The target is a JAB domain-containing protein from Pseudomonadota.

Target sequence: MMSFQLAAKQHALEQAPKESCGIVVNDEYYPCLNIADTPEDNFSIHPKDFLRARSKGKLQYIVHSHPLGQPVSEPDIIACKNTKIKWYIYLNTTDEWLIINP

Starting nanobody, numbered sequentially: EVQLVESGGGLVQAGGSLGLSCSASGLIFEVVVMGWYRQAPGKQREFVARIWTEENIDYADTVKGRFTISRDNAKNTVYLQMNSLKPEDTAVYYCSSFFINHAEYWGQGTLVTVSS

Folding the sequences together gives this model.
Amino acid sequence: MMSFQLAAKQHALEQAPKESCGIVVNDEYYPCLNIADTPEDNFSIHPKDFLRARSKGKLQYIVHSHPLGQPVSEPDIIACKNTKIKWYIYLNTTDEWLIINP
Amino acid sequence: EVQLVESGGGLVQAGGSLGLSCSASGLIFEVVVMGWYRQAPGKQREFVARIWTEENIDYADTVKGRFTISRDNAKNTVYLQMNSLKPEDTAVYYCSSFFINHAEYWGQGTLVTVSS
Repeated sequence: MMSFQLAAKQHALEQAPKESCGIVVNDEYYPCLNIADTPEDNFSIHPKDFLRARSKGKLQYIVHSHPLGQPVSEPDIIACKNTKIKWYIYLNTTDEWLIINP
Repeated sequence: EVQLVESGGGLVQAGGSLGLSCSASGLIFEVVVMGWYRQAPGKQREFVARIWTEENIDYADTVKGRFTISRDNAKNTVYLQMNSLKPEDTAVYYCSSFFINHAEYWGQGTLVTVSS
């Protein structure tokens, strides 16, 4: 398990039952505030957290969690494609990682 | 409240040039993807260009080499410089904005007419 995955998992466990979200910059995970209207079912990265974290180097990945082990959704696939970077999704229920390639 | 306002549309002769701009308010401009789409009568809206950073720019194949997208983060403005215009470029041009999986925002559009 890469070091960013350990930090992102810890964040996901702390945020459950809400979805956690964050970004990976220079191999480090930066947690971001989930500002979605229904954060148990969605994520929406707080733009100021995103900007602050991205300023630290090369943006590599978007990371979020599915607290109930939900599969990859169509909106996740579309959003990943639009960002042109790889996404990691942590499944709290199974302790597994899903990967979406753009 | 997010607002996108296009300007610069008009009538231009084939082979000519036209610059469009789109001013954004109510968002953190530095993080958003800004884009241009167009819709000709009787056709679906189609992608023209988008920019996230100077290193993340995309163009539709039909406009590569003729159109240039740029942004000025200090003015919260995105630009589309259109050169070597053809009658096929006639359309309403829409400015768009989105951030990751957030809601996509659209301007009202500006009409560009290219006469032969």

All structures and binding effects described here are model predictions, not experimental measurements.

## Candidate 1

The nanobody receives Asn56→Val/Asp58→Asn/Phe99→Gly. In CDR2, Asn56 grazes the target's Thr83 and Lys84, and Asp58 forms a salt bridge with Lys84. In CDR3, Phe99 packs against the target's Ile45, Pro47 and Phe50. Predicted binding is much weaker, with no reliable pose, so the start remains the parent sequence. Losing the charge pair, the aromatic packing or both could be responsible.

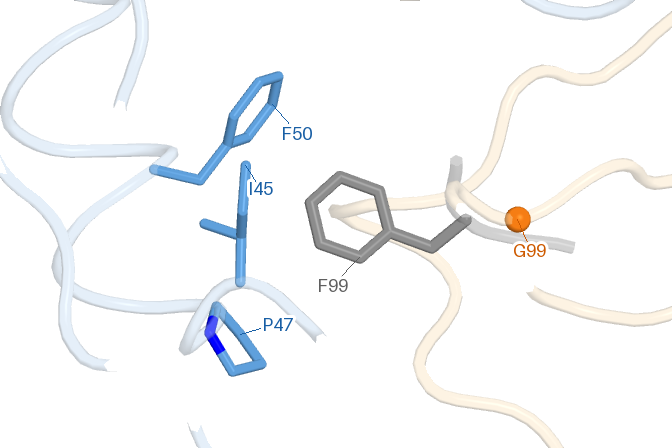
Phe99→Gly beside Ile45, Pro47 and Phe50, with the old side chain gray, the new one orange and target residues blue. The close-ups each come from a single predicted structure, whose polar contacts are dashed; the text goes by what most predictions agree on, which may be fewer bonds.

## Candidate 2

Phe98→Thr replaces a CDR3 ring that rests against the target's Asn82. The candidate is predicted to bind more tightly and becomes the parent sequence. Thr98 makes no lasting target contact, so the bulky ring may have crowded this polar spot.

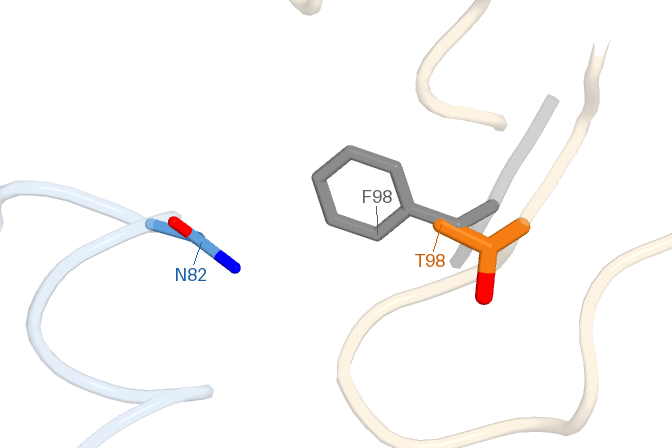
Phe98→Thr near the target's Asn82.

## Candidate 3

The edits are Ile28→Ser/Asn101→Trp/His102→Tyr. Ile28, in CDR1, touches the target's Pro47 and Lys48, while Asn101 and His102 hydrogen-bond along its Phe43–Ile45 loop. By the model, binding is far less likely, and the edits are dropped. No dependable pose emerges. Larger rings may disrupt the loop's hydrogen bonds, though the loss of Ile28 could also matter.

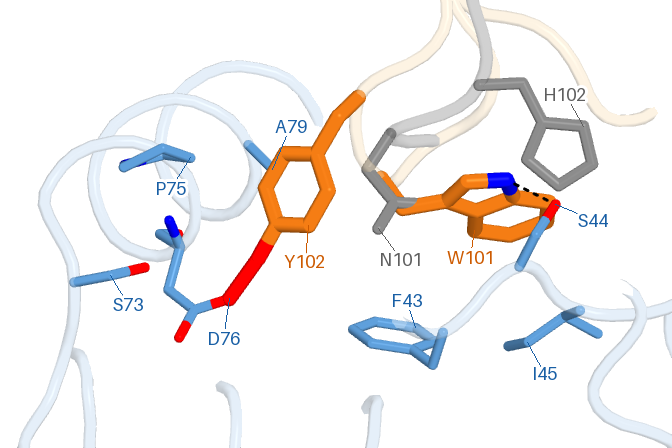
Asn101→Trp/His102→Tyr near the target's Phe43, Ser44, Ile45 and Asp76.

## Candidate 4

Arg50→Ser shortens a CDR2 residue that hydrogen-bonds to the target's Asn82. This candidate is predicted to bind much more weakly and is set aside. Ser50 only brushes Lys84, and the nanobody's Asn56 and Ile57 lose their hydrogen bonds to Thr83 and Lys84. Arginine's reach probably helps seat CDR2 as a whole.

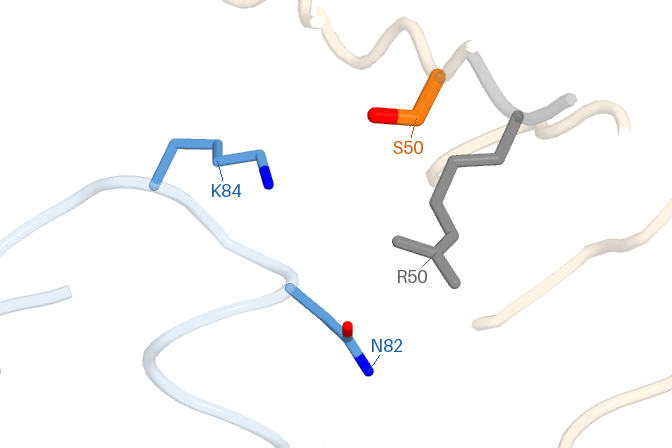
Arg50→Ser with the target's Asn82 and Lys84.

## Candidate 5

Glu30→Tyr alters a CDR1 residue whose backbone hydrogen-bonds to the target's Arg54. The model rates binding far less likely, and the parent sequence stands. There is no trustworthy pose to inspect. Tyrosine retains the backbone, so the cause may be its bulk or the loss of negative charge near Arg54.

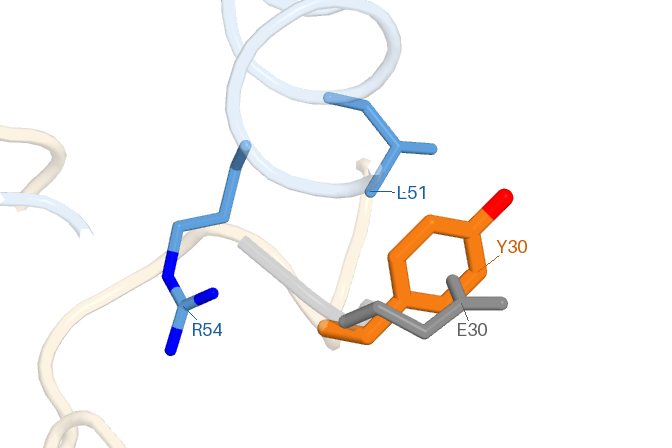
Glu30→Tyr beside the target's Leu51 and Arg54.

## Candidate 6

His102→Gln replaces a ring that touches the target's Ser44 and Pro47 and hydrogen-bonds to Ser44 and the Ile45 backbone. Tighter binding is predicted, and the edit is carried forward. Gln102 keeps only the Ser44 hydrogen bond. A flexible amide may fit this loop more easily, but the contacts alone do not explain the gain.

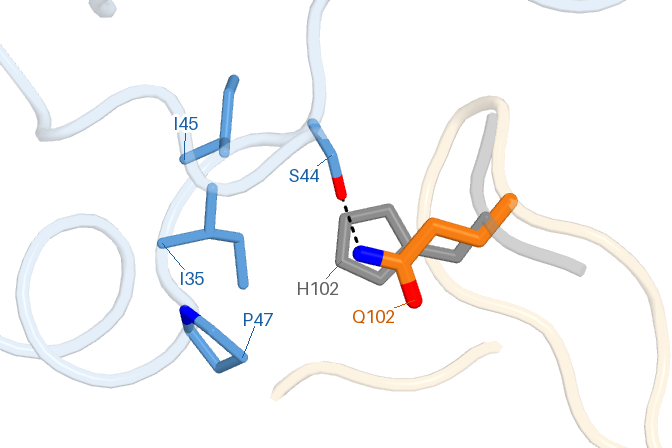
His102→Gln near the target's Ser44, Ile45 and Pro47.

## Candidate 7

This candidate carries Ile57→Leu/Phe99→Val/Ile100→Thr. Ile57 skims the target's Lys84, Phe99 covers Ile45, Pro47 and Phe50, and Ile100 lies against Phe50 and Trp87. It is predicted to bind far more weakly, and nothing is kept. The model cannot place it convincingly, plausibly because the smaller CDR3 side chains leave the hydrophobic patch underfilled.

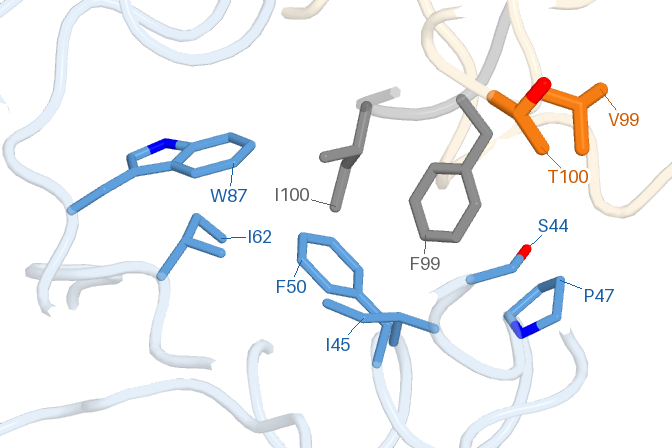
Phe99→Val/Ile100→Thr laid onto the parent sequence's pose, near the target's Ile45, Pro47, Phe50 and Trp87.

## Candidate 8

Phe99→Tyr adds a hydroxyl to the ring lying on the target's Ile45, Pro47 and Phe50. Predicted binding weakens, so the parent sequence is unchanged. Tyr99 hydrogen-bonds to the Ile45 backbone but leaves Phe50, and the nanobody's Gln102 loses its bond to Ser44. The new bond may require a shift that costs more than it returns.

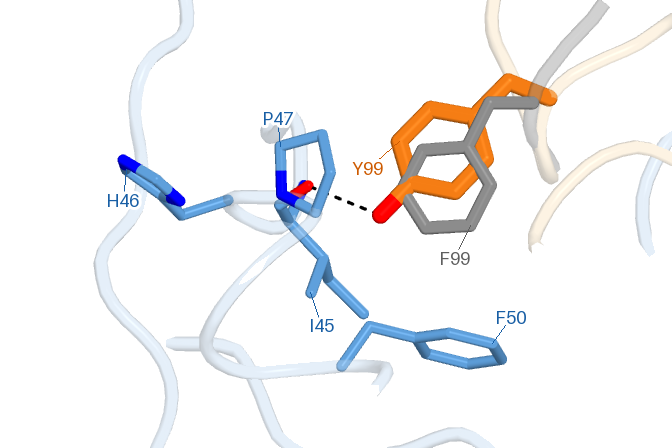
Phe99→Tyr with the target's Ile45, Pro47 and Phe50.

## Candidate 9

Here the edits are Val33→Leu/Trp52→Ile/Gln102→His. Val33, in CDR1, has no regular target contact. Trp52, in CDR2, spans the target's Phe50, Leu59 and Thr83, and Gln102 bonds to Ser44. Binding is much less likely by the model, and the candidate is discarded. Leu33 reaches Asn82, but Ile52 merely grazes Asn82 and Thr83. Lost packing there may add to the cost of restoring histidine, already disfavored in candidate 6.

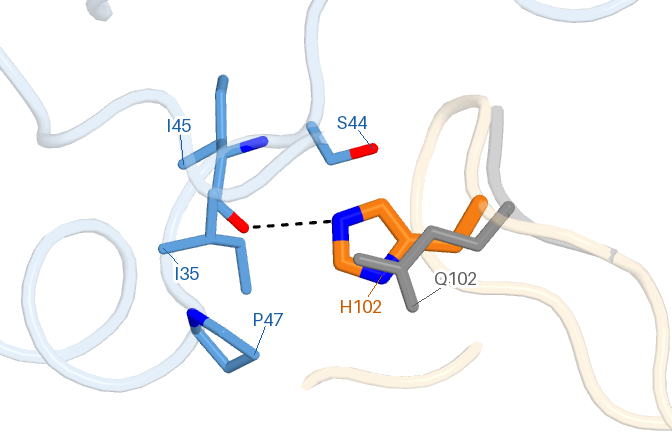
Gln102→His near the target's Ser44, Ile45 and Pro47.

## Candidate 10

Val33→Ile/Trp52→Met/Phe99→Tyr revisits the noncontacting Val33, the tryptophan on the target's Phe50, Leu59 and Thr83, and the phenylalanine on Ile45, Pro47 and Phe50. The combination is predicted to bind more tightly and becomes the parent sequence. Ile33 meets Asn82 and Thr83, Met52 touches Thr83, and Tyr99 bonds to the Ile45 backbone while staying on Phe50. Since tyrosine alone was unfavorable, the accompanying edits may let it settle differently.

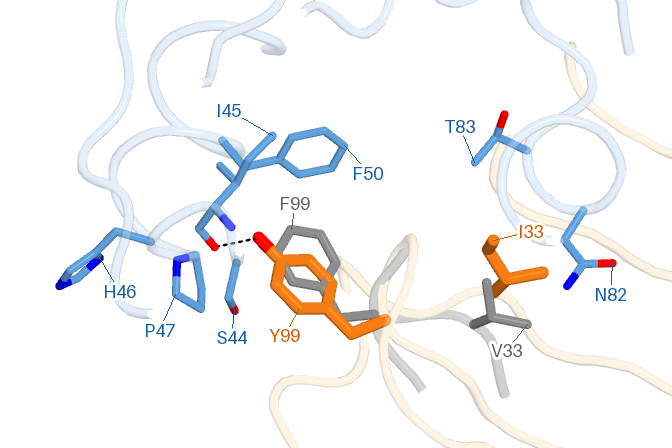
Val33→Ile/Phe99→Tyr with the target's Ile45, Phe50, Asn82 and Thr83.

## Candidate 11

The next edits are Ile28→Tyr/Met52→Thr/Gln102→Leu. Ile28 sits on the target's Pro47 and Met52 on Thr83, while Gln102 now only skims Phe43 and Ser44. The model predicts weaker binding, and the edits are left behind. Tyr28 adds Lys48 and Thr52 adds Lys84, but Leu102 cannot hydrogen-bond through its side chain. The target's Arg54 trades the nanobody's Glu30 for Thr53 and Glu54, suggesting a less favorable seating.

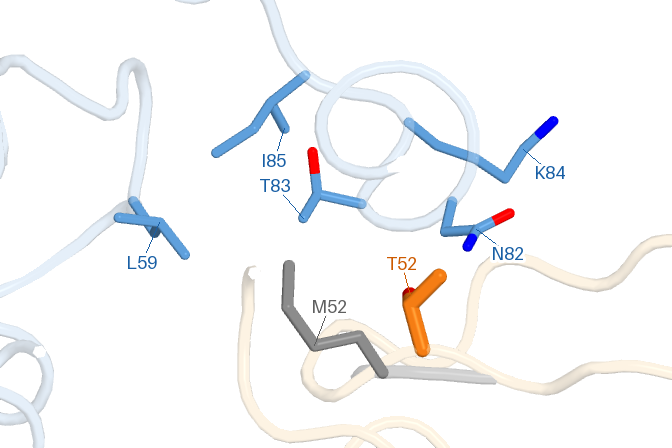
Met52→Thr near the target's Leu59, Thr83 and Lys84.

## Candidate 12

In Val32→Arg/Asn101→His/Ala103→Pro, only Asn101 starts in steady contact, touching the target's Phe43 and bonding to its backbone. This candidate is more likely to bind, by the model, and takes over as the parent sequence. His101 packs against Phe43, Pro75 and Asp76 and hydrogen-bonds to Asp76. The nanobody's Ile100 trades Ile45 and Phe50 for Phe43 and a backbone bond to Ser44. Histidine's polar ring plausibly suits this mixed surface, although Arg32 and Pro103, still out of contact, may help by shaping the loops.

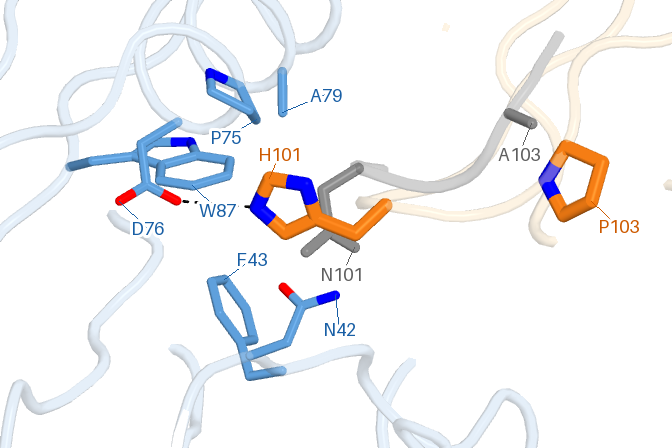
Asn101→His/Ala103→Pro near the target's Phe43, Pro75 and Asp76.

## Candidate 13

Ile28→Val trims the side chain resting on the target's Pro47. Predicted binding is essentially unchanged, and isoleucine stays. Val28 still reaches Pro47, so the extra carbon seems dispensable.

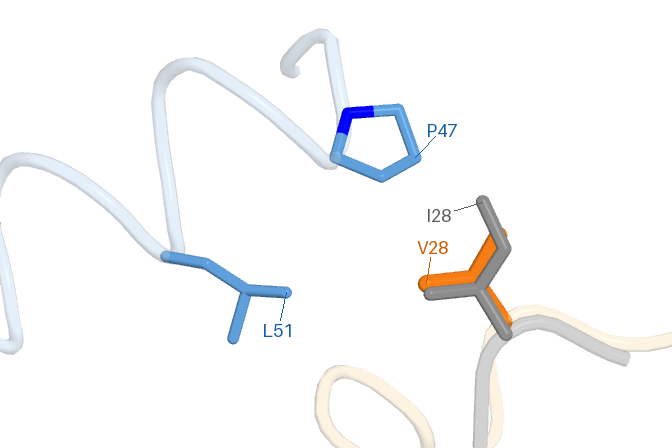
Ile28→Val beside the target's Pro47 and Leu51.

## Candidate 14

Glu30→Trp replaces a residue that now touches the target's Leu51 as well as bonding through its backbone to Arg54. The candidate is predicted to bind more weakly and is not retained. Trp30 keeps Leu51 but loses the Arg54 bond. As with tyrosine, a large uncharged ring seems poorly suited here.

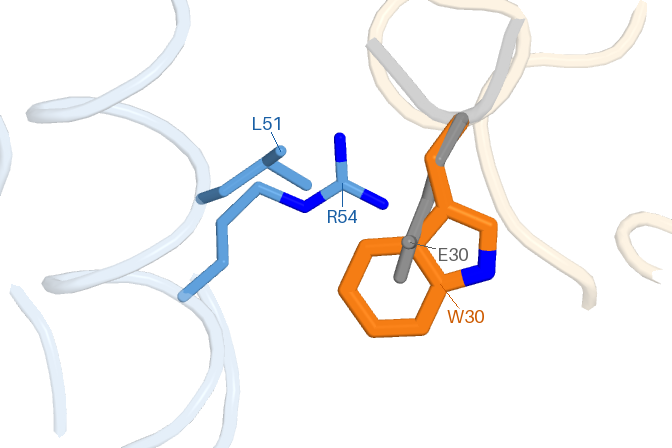
Glu30→Trp with the target's Leu51 and Arg54.

## Candidate 15

Glu55→Ala removes a CDR2 charge that just grazes the target's Lys58. The model finds binding about equally likely, so the parent sequence remains. Ala55 has no persistent contact, suggesting that this peripheral pairing contributes little.

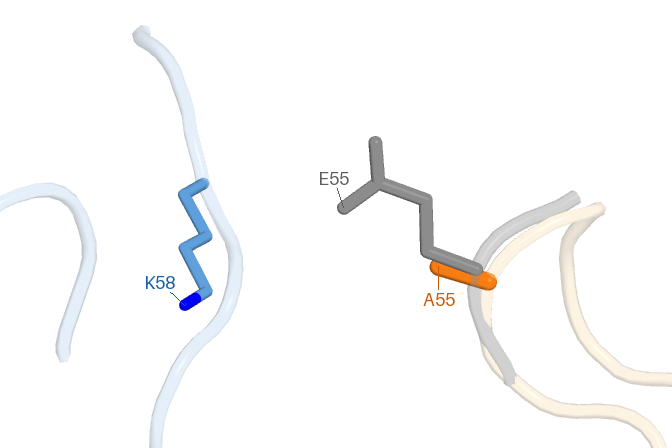
Glu55→Ala near the target's Lys58.

## Candidate 16

Glu30→Trp/Arg50→Ser/Ile100→Ala touches all three CDRs. Glu30 contacts the target's Leu51 and Arg54, Arg50 bonds to Asn82, and Ile100 contacts Phe43, Ser44 and Trp87. Much weaker binding is predicted, and the edits are rejected. No credible pose results. The first two edits were each unfavorable alone, so the effect of Ala100 cannot be separated.

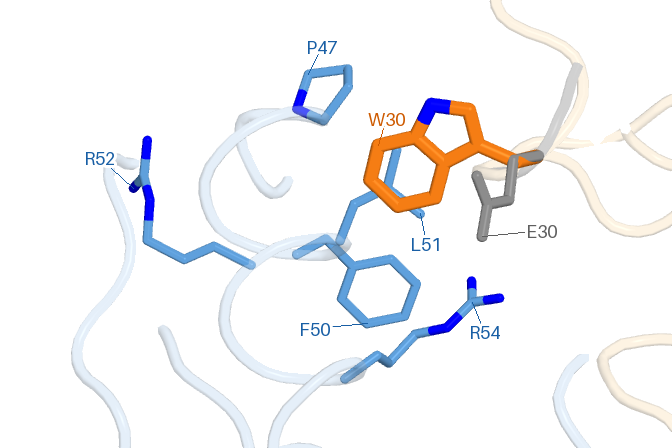
Glu30→Trp laid onto the parent sequence's pose, near the target's Leu51 and Arg54.

## What the predictions favor

Candidate 12 is the best design, predicted to bind much more tightly than the start, with a confidently modelled interface. It carries Val32→Arg/Val33→Ile/Trp52→Met/Phe98→Thr/Phe99→Tyr/Asn101→His/His102→Gln/Ala103→Pro.

Final sequence: EVQLVESGGGLVQAGGSLGLSCSASGLIFEVRIMGWYRQAPGKQREFVARIMTEENIDYADTVKGRFTISRDNAKNTVYLQMNSLKPEDTAVYYCSSTYIHQPEYWGQGTLVTVSS

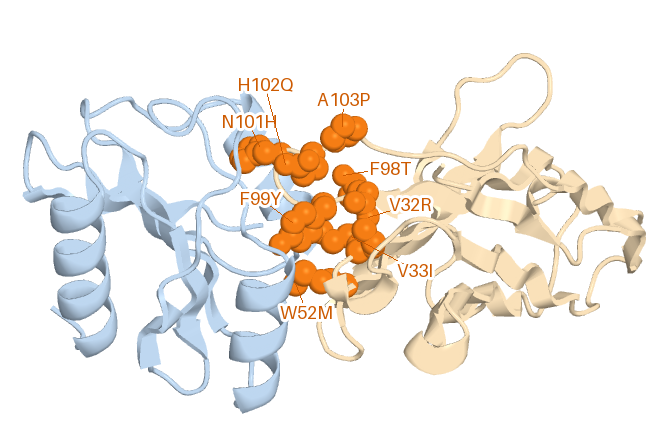
The final complex, with the target pale blue, the nanobody pale orange and side chains that differ from the start as orange spheres.

The predictions favor hydrophobic cover for the target's Phe43, Ile45, Pro47, Phe50, Leu51 and Trp87. The nanobody supplies it with an aromatic ring at 99, isoleucine at 100, valine at 31 and either isoleucine or valine at 28. Tyr99 is favored only in company with Ile33 and Met52, which pack around the target's Thr83.

Polar partners border this patch. The nanobody's Arg50 reaches Asn82, Asp58 pairs with Lys84, His101 bonds to Asp76, Gln102 bonds to Ser44, and the Glu30 backbone meets Arg54. Single edits support glutamate at 30, the long arginine at 50, the smaller threonine at 98 and glutamine at 102.

The predictions argue against large rings at 30, serine at 50 and, on the weaker evidence of combined edits, small side chains at 99 and 100. Added contacts are no guarantee of tighter predicted binding, especially when they displace existing ones.